# Editing a minibinder against a putative pre-16S rRNA nuclease

The target was a putative pre-16S rRNA nuclease from Myxococcota, possibly one domain of the full protein, and the starting design was a helical minibinder of 87 residues.

Target: MVRVAALDLGEARVGVALADELSMYAHPRGFIPAKPRDAFLAKLKELVASEGITHWVVGLPLDMRGGEGDAARKVRLLSQQIADATGCEIELWDERLSTVQAKRHLDASDMKKRNKRAHIDEASAVVILQAFLDRPARVPSRR

Starting design: QEEKLDEDEREIYNFYYEHIKKNINKLEKLAKSDDLQLKIEKLKQPLKKFKLLIKSGGSYKKVSKQYEKVIKEIDELAKEIKEELEQ

The binder met the target with its first and third helices and its N-terminal loop. On the first helix, I12, Y13, F15 and Y16 covered a patch that included target H119, I120, V126 and V127. The third helix ran past target H27 and P28 toward the loop at D20, E21 and L22. Near the N-terminus, acidic binder residues paired with target R114 and R117.

Every structure and outcome here was computed, not measured. Each candidate was built on the running best and compared with it.

1. I'd call I71->D + E76->K + A78->S a predicted winner for binding the target. Binder I71 had only rested against target H27, whereas aspartate added a hydrogen bond to it and a salt bridge to target R29. S78 gained a hydrogen bond to target D20, while position 76 made no steady contact either way. Giving these polar target residues polar partners probably helped. All three edits were carried forward.

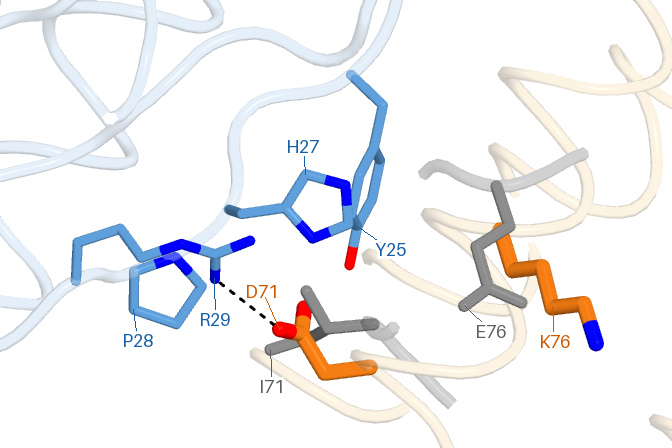
I71->D and E76->K with target Y25, H27, P28 and R29, showing old side chains in gray, new ones in orange and target residues in blue. Throughout, dashed lines are the polar contacts of just the one model drawn; the description keeps to bonds found in a majority of the models.

2. With Q1->N + K4->L + D8->Y, the complex was predicted to be more stable. Binder D8 had no steady partner in the running best, but tyrosine reached target R114 and I120. The backbones of binder L4 and E2 formed hydrogen bonds to target R117, although E3 lost its salt bridge there. Position 1 stayed clear of the interface. Either the ring or the better-seated loop could explain the gain, and this candidate became the running best.

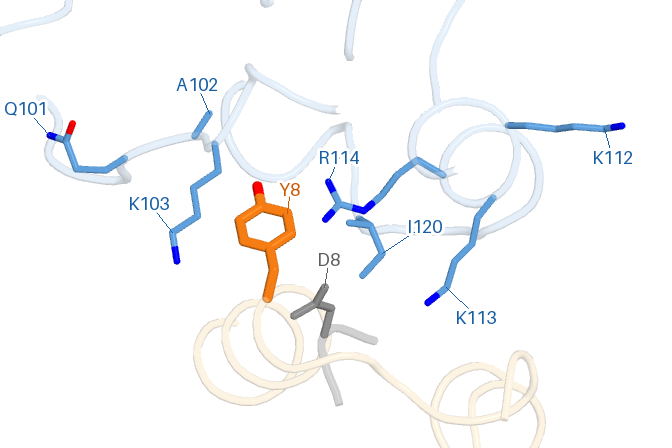
D8->Y with target K103, K113, R114 and I120.

3. Honestly, the F15->Y + N23->K + I81->T mutant looked like a big step backward in predicted binding. Binder F15 had covered target V126 and V127, but tyrosine kept only V127, perhaps because a hydroxyl suits that greasy surface poorly. T81 still touched target L22, and a new salt bridge from K23 to target D20 did not rescue the candidate.

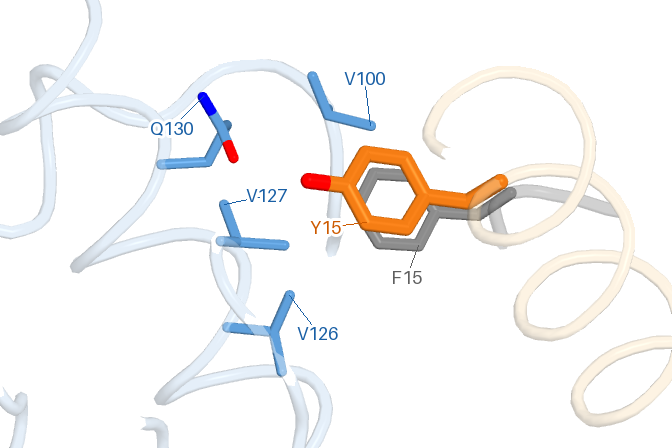
F15->Y with target V126, V127 and Q130.

4. For Y13->F + K26->R + Y67->F, predicted affinity came out about flat. Binder F13 gave up hydrogen bonds to target H119 and the A118 backbone but stayed against H119 and I120. R26 preserved the salt bridge to target D134, and F67 still lay on target P28 and H119. The two hydroxyls seemed dispensable, but the running best stayed as it was.

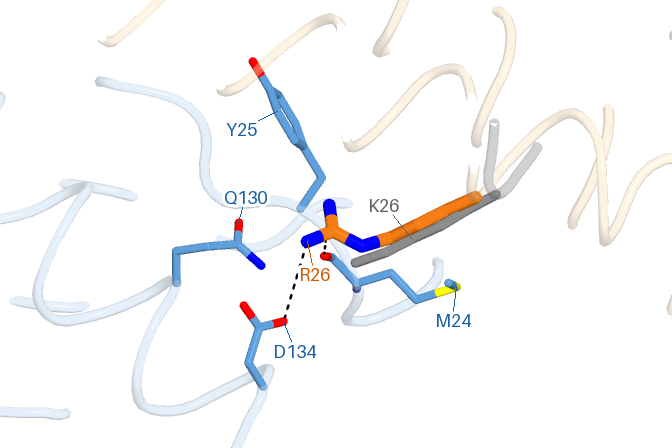
K26->R with target M24, Y25 and D134.

5. Computed against the running best, H19->N + I20->M + S78->A was negative for binding. Binder N19 lost the histidine's contact with target V126 and its hydrogen bond to the target A26 backbone. A78 could not hydrogen-bond to target D20. M20 reached target Y25 better than isoleucine had, apparently too little to offset those losses.

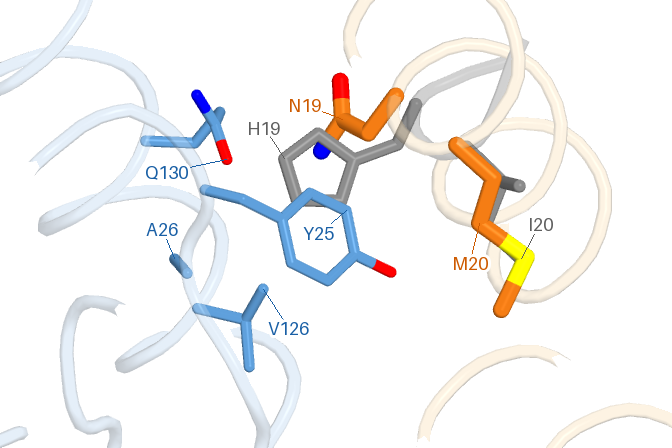
H19->N and I20->M with target Y25, A26, V126 and Q130.

6. I'd call E2->K + Y16->H + I20->V a heavy loser for predicted binding. Binder Y16 had spanned target P28, H119, A123 and V126. Histidine kept the hydrogen bond to the H119 backbone but let go of P28 and V126, suggesting that the smaller ring underfilled the site. K2 lost the backbone bond to target R117, and V20, like isoleucine, only grazed target Y25.

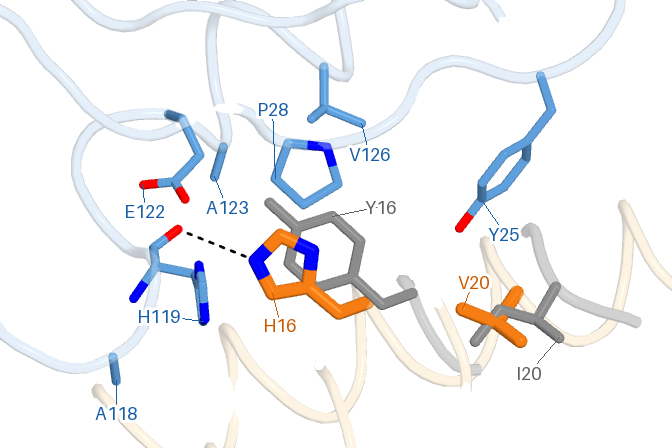
Y16->H and I20->V with target Y25, P28, H119, A123 and V126.

7. Given Y8->E + L27->I + Y67->L, the modelled complex was about as stable as before. Binder E8 left target R114 and I120 for L106. L67 held target H119 but not P28, and position 27 lost only a glancing touch with target L22. Neither tyrosine appeared essential, and the edits were not kept.

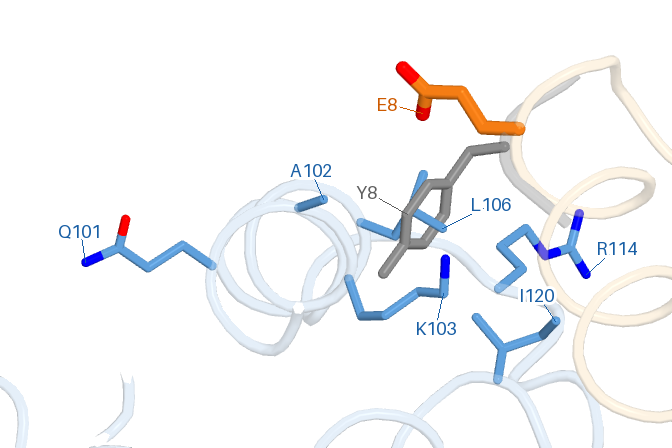
Y8->E with target L106, R114 and I120.

8. The D6->N + N23->L + I81->F mutant looked like a step backward in the prediction. Neutralizing binder D6 removed salt bridges to target K113 and R114, a plausible cost on such a basic surface. L23 added target M24 to its contact with Y25, and F81 stayed on target L22. Elsewhere, binder Y16 slipped off target P28 and A123, which may also have hurt.

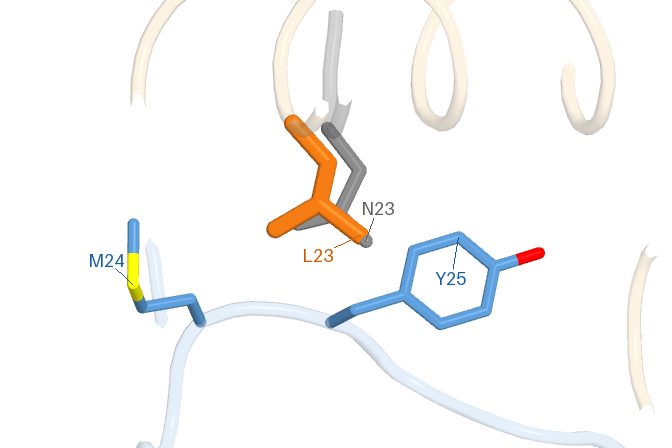
N23->L with target M24 and Y25.

9. For L27->I + Y60->K + Y67->F, predicted affinity hardly moved. Binder K60 lost the tyrosine's hold on target R117 and the A118 backbone, and F67 kept target P28 but not H119. The binder shifted, with I27 meeting target L22 and Y25, and binder D6 and Y8 finding target K116. These new contacts may have balanced the losses. The running best was unchanged.

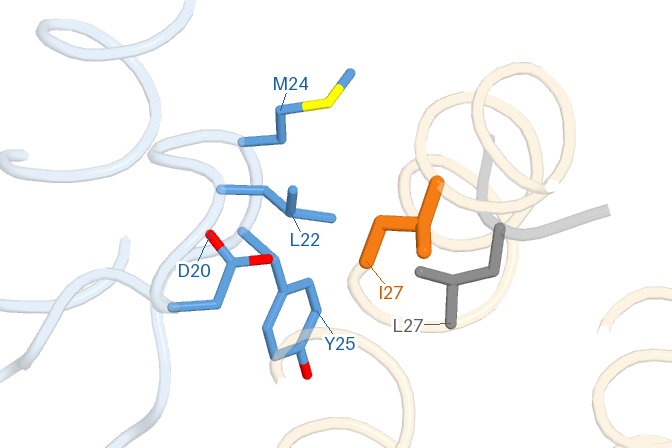
L27->I with target L22, M24 and Y25.

10. Y16->R + E68->S + D75->E computed as strongly negative for binding. Binder R16 only brushed the site the tyrosine had filled, and a flexible, charged chain is probably a poor substitute for a ring there. S68 lost the hydrogen bond to target H119. E75 traded a hydrogen bond to target H27 for a salt bridge to R29.

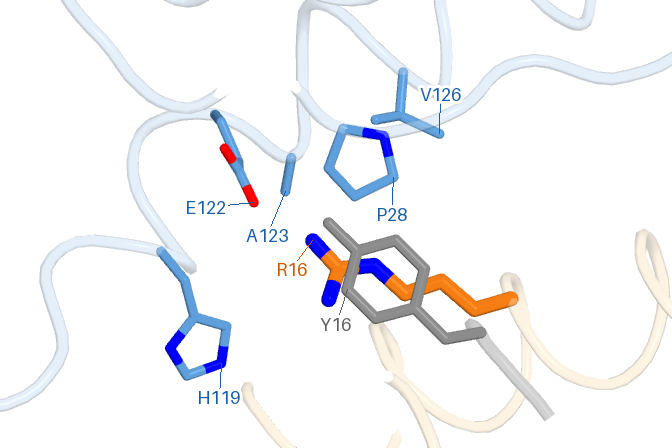
Y16->R with target P28, H119, E122, A123 and V126.

11. I'd call E2->H + Y67->Q + D71->M a loser by a wide margin for predicted binding. Binder M71 still touched target H27 but lost the hydrogen bond to it and the salt bridge to R29. Q67 left target H119 and scarcely reached P28, while H2 lost the backbone bond to target R117. The third helix seemed to need polarity at 71 and a hydrophobic group at 67, though the edits could not be separated.

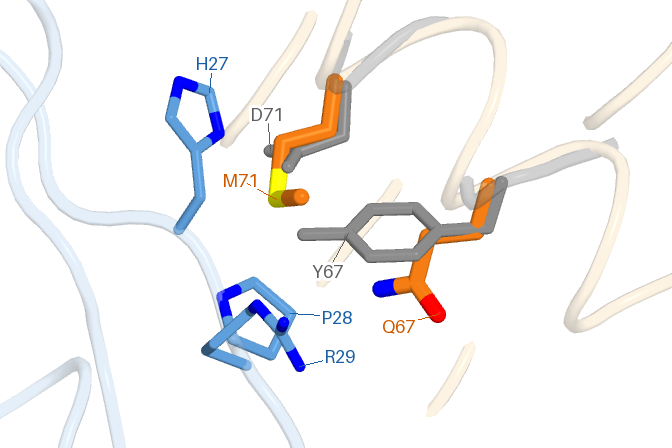
D71->M and Y67->Q with target H27, P28 and R29, the old binder laid onto the new pose.

12. With F15->Y + Y16->W + D71->N, the complex was expected to be far less stable. Binder Y15 again missed target V126. W16 kept the backbone hydrogen bond but no longer lay against target P28 or H119, so extra bulk did not appear to improve the fit. Uncharged N71 abandoned target H27 and R29 for a hydrogen bond to Y25.

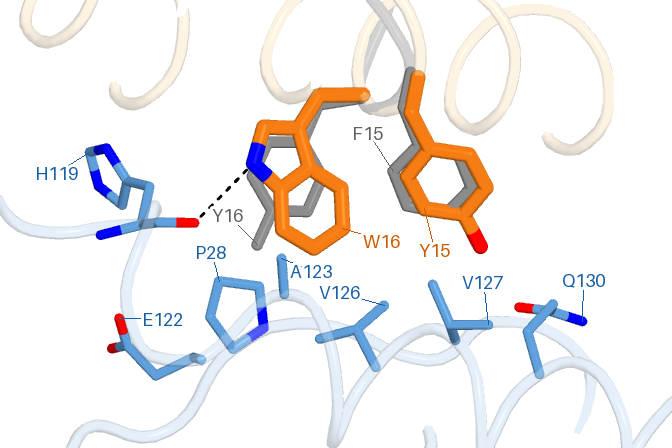
Y16->W and F15->Y with target P28, H119, A123, V126 and V127.

13. Honestly, the Y8->D + Y16->L + D75->M mutant looked much weaker in the prediction. Binder L16 retained only target V126 and could not make the tyrosine's hydrogen bond, suggesting that hydrophobicity alone was not enough. D8 had no steady partner. M75 spread over target D20, Y25 and H27 but lost the hydrogen bond to H27.

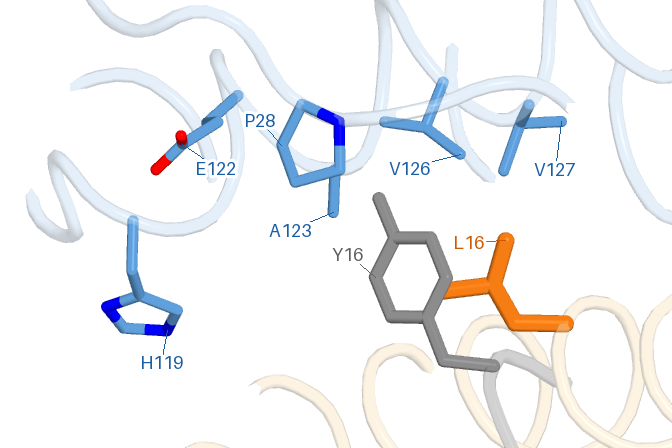
Y16->L with target P28, H119, A123 and V126.

14. For Y8->Q + E9->I + S78->L, predicted affinity fell sharply. Binder E9 had formed salt bridges with target K113, R114 and R117, and isoleucine erased them all. L78 lost the hydrogen bond to target D20. The binder moved, putting Q8 and I9 against target K116, and I suspect the missing charge at position 9 mattered.

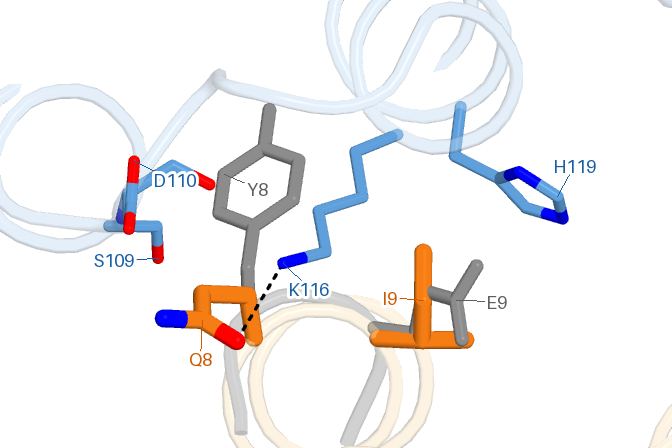
Y8->Q and E9->I with target K116 and H119, the old binder laid onto the new pose.

15. Computed against the running best, E3->A + L5->N + Y8->K was roughly flat for binding. Binder positions 3 and 5 lost only faint contacts with target R117. K8 left target R114 and I120 for H105 and the R104 backbone. The loop's backbone bonds to target R117 also vanished, so they seemed replaceable. None of these edits was carried forward.

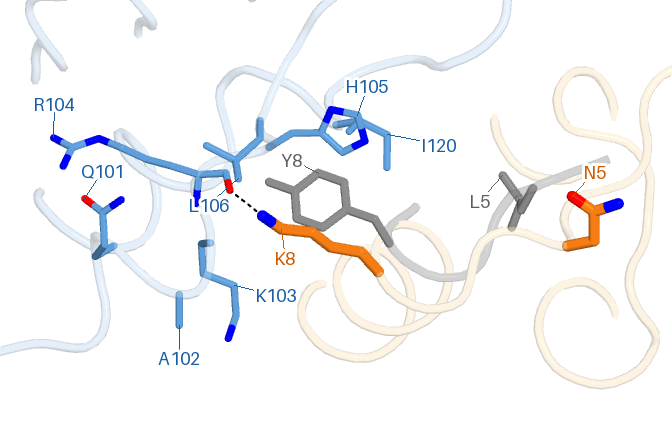
Y8->K and L5->N with target R104, H105 and I120.

16. I'd call N23->Q + Y60->F + K82->E a major predicted loss for binding. Binder E82 placed a negative charge beside target E21, where lysine had offered a positive one. Q23 stayed on target Y25. F60 lost its contacts with target R117 and A118, but K60 had done so in candidate 9 without a net penalty, making charge repulsion the likelier culprit.

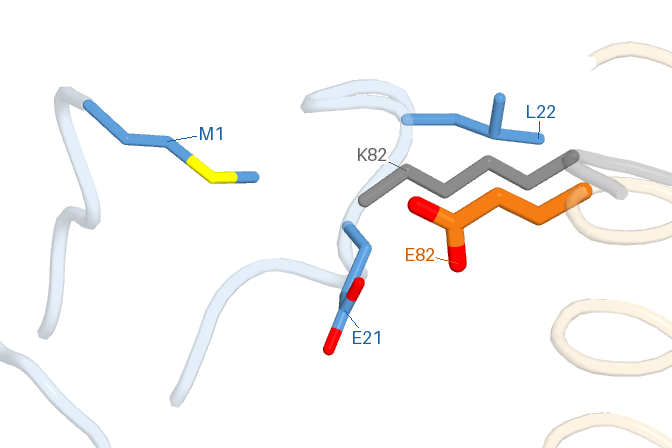
K82->E with target E21 and L22.

17. Once the binder acquired Y8->D + D75->M + S78->A, the predicted complex was less stable. Binder M75 and A78 kept touching the target but lost hydrogen bonds to its H27 and D20, respectively, and D8 only skimmed target L106. The drop was smaller than in candidate 13, which shared the first two edits, hinting that Y16->L had been especially costly there.

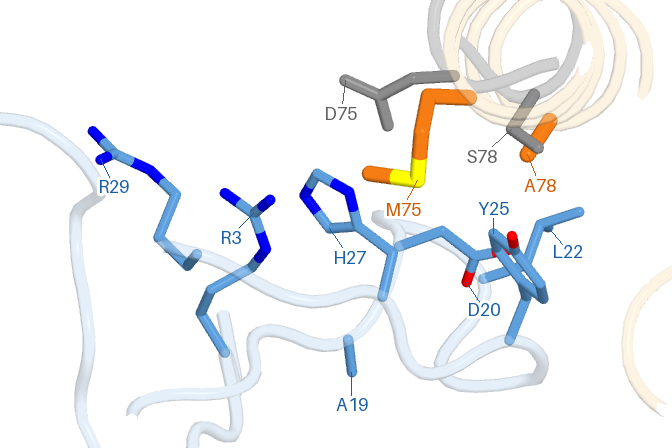
D75->M and S78->A with target D20, L22, Y25 and H27.

18. The Y8->D + K26->N + K82->F mutant looked like a setback for predicted binding. Binder D8 hydrogen-bonded to target S109 but, along with binder D6, sat near the like-charged target D110. N26 lost the salt bridge to target D134. F82 still touched target E21 and L22, without a positive charge. Poorer charge matching was a plausible common thread.

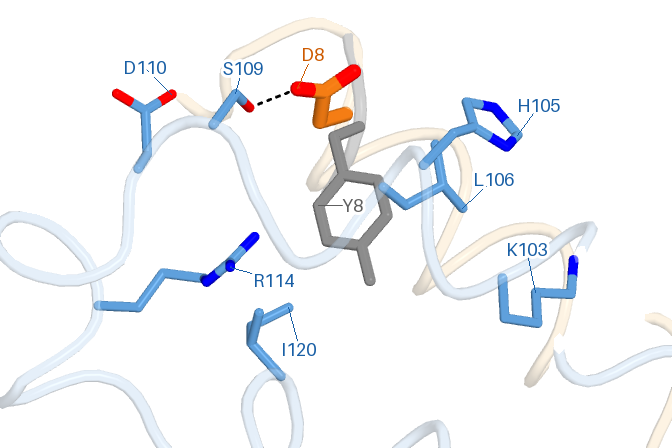
Y8->D with target L106, S109, D110, R114 and I120.

The best design overall was candidate 2, carrying Q1->N + K4->L + D8->Y + I71->D + E76->K + A78->S. Its modelled interface was confident, and its predicted binding was far better than the starting design's.

Final design: NEELLDEYEREIYNFYYEHIKKNINKLEKLAKSDDLQLKIEKLKQPLKKFKLLIKSGGSYKKVSKQYEKVDKEIDKLSKEIKEELEQ

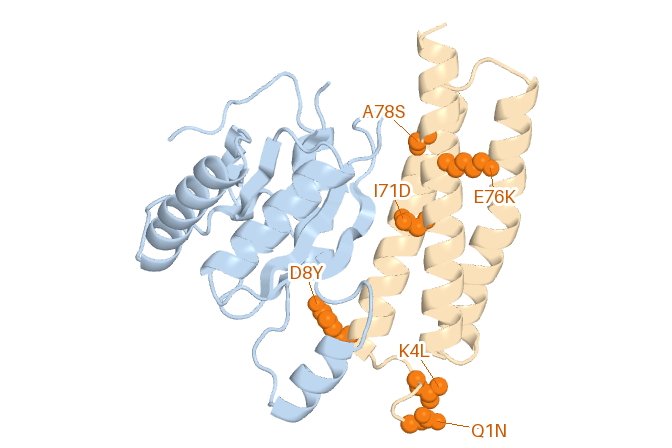
The whole final complex, with the target in pale blue, the binder in pale orange and side chains that differ from the start as orange spheres.

So what did this target want? Edits always came in groups, so preferences at single positions are inferences. At the center, the predictions favored tyrosine at binder position 16, bridging target P28, H119, A123 and V126. Every candidate with histidine, arginine, tryptophan or leucine there did far worse. Beside it, they favored phenylalanine over tyrosine at 15, on the target's two valines, and histidine at 19, reaching the target A26 backbone.

Around that core, the predictions favored matched charges and hydrogen bonds. That meant binder D6 and E9 for the target's basic K113, R114 and R117, binder D71 and D75 for target H27 and R29, and a small hydroxyl at binder 78 for target D20. A positive residue suited binder 26, facing target D134, and lysine suited binder 82, facing target E21.

The predictions left more freedom at binder positions 8, 13 and 67, which tolerated glutamate or lysine, phenylalanine, and phenylalanine or leucine, respectively. They argued against reshaping Y16, swapping the polar anchors for greasy side chains, and placing an acid next to target E21.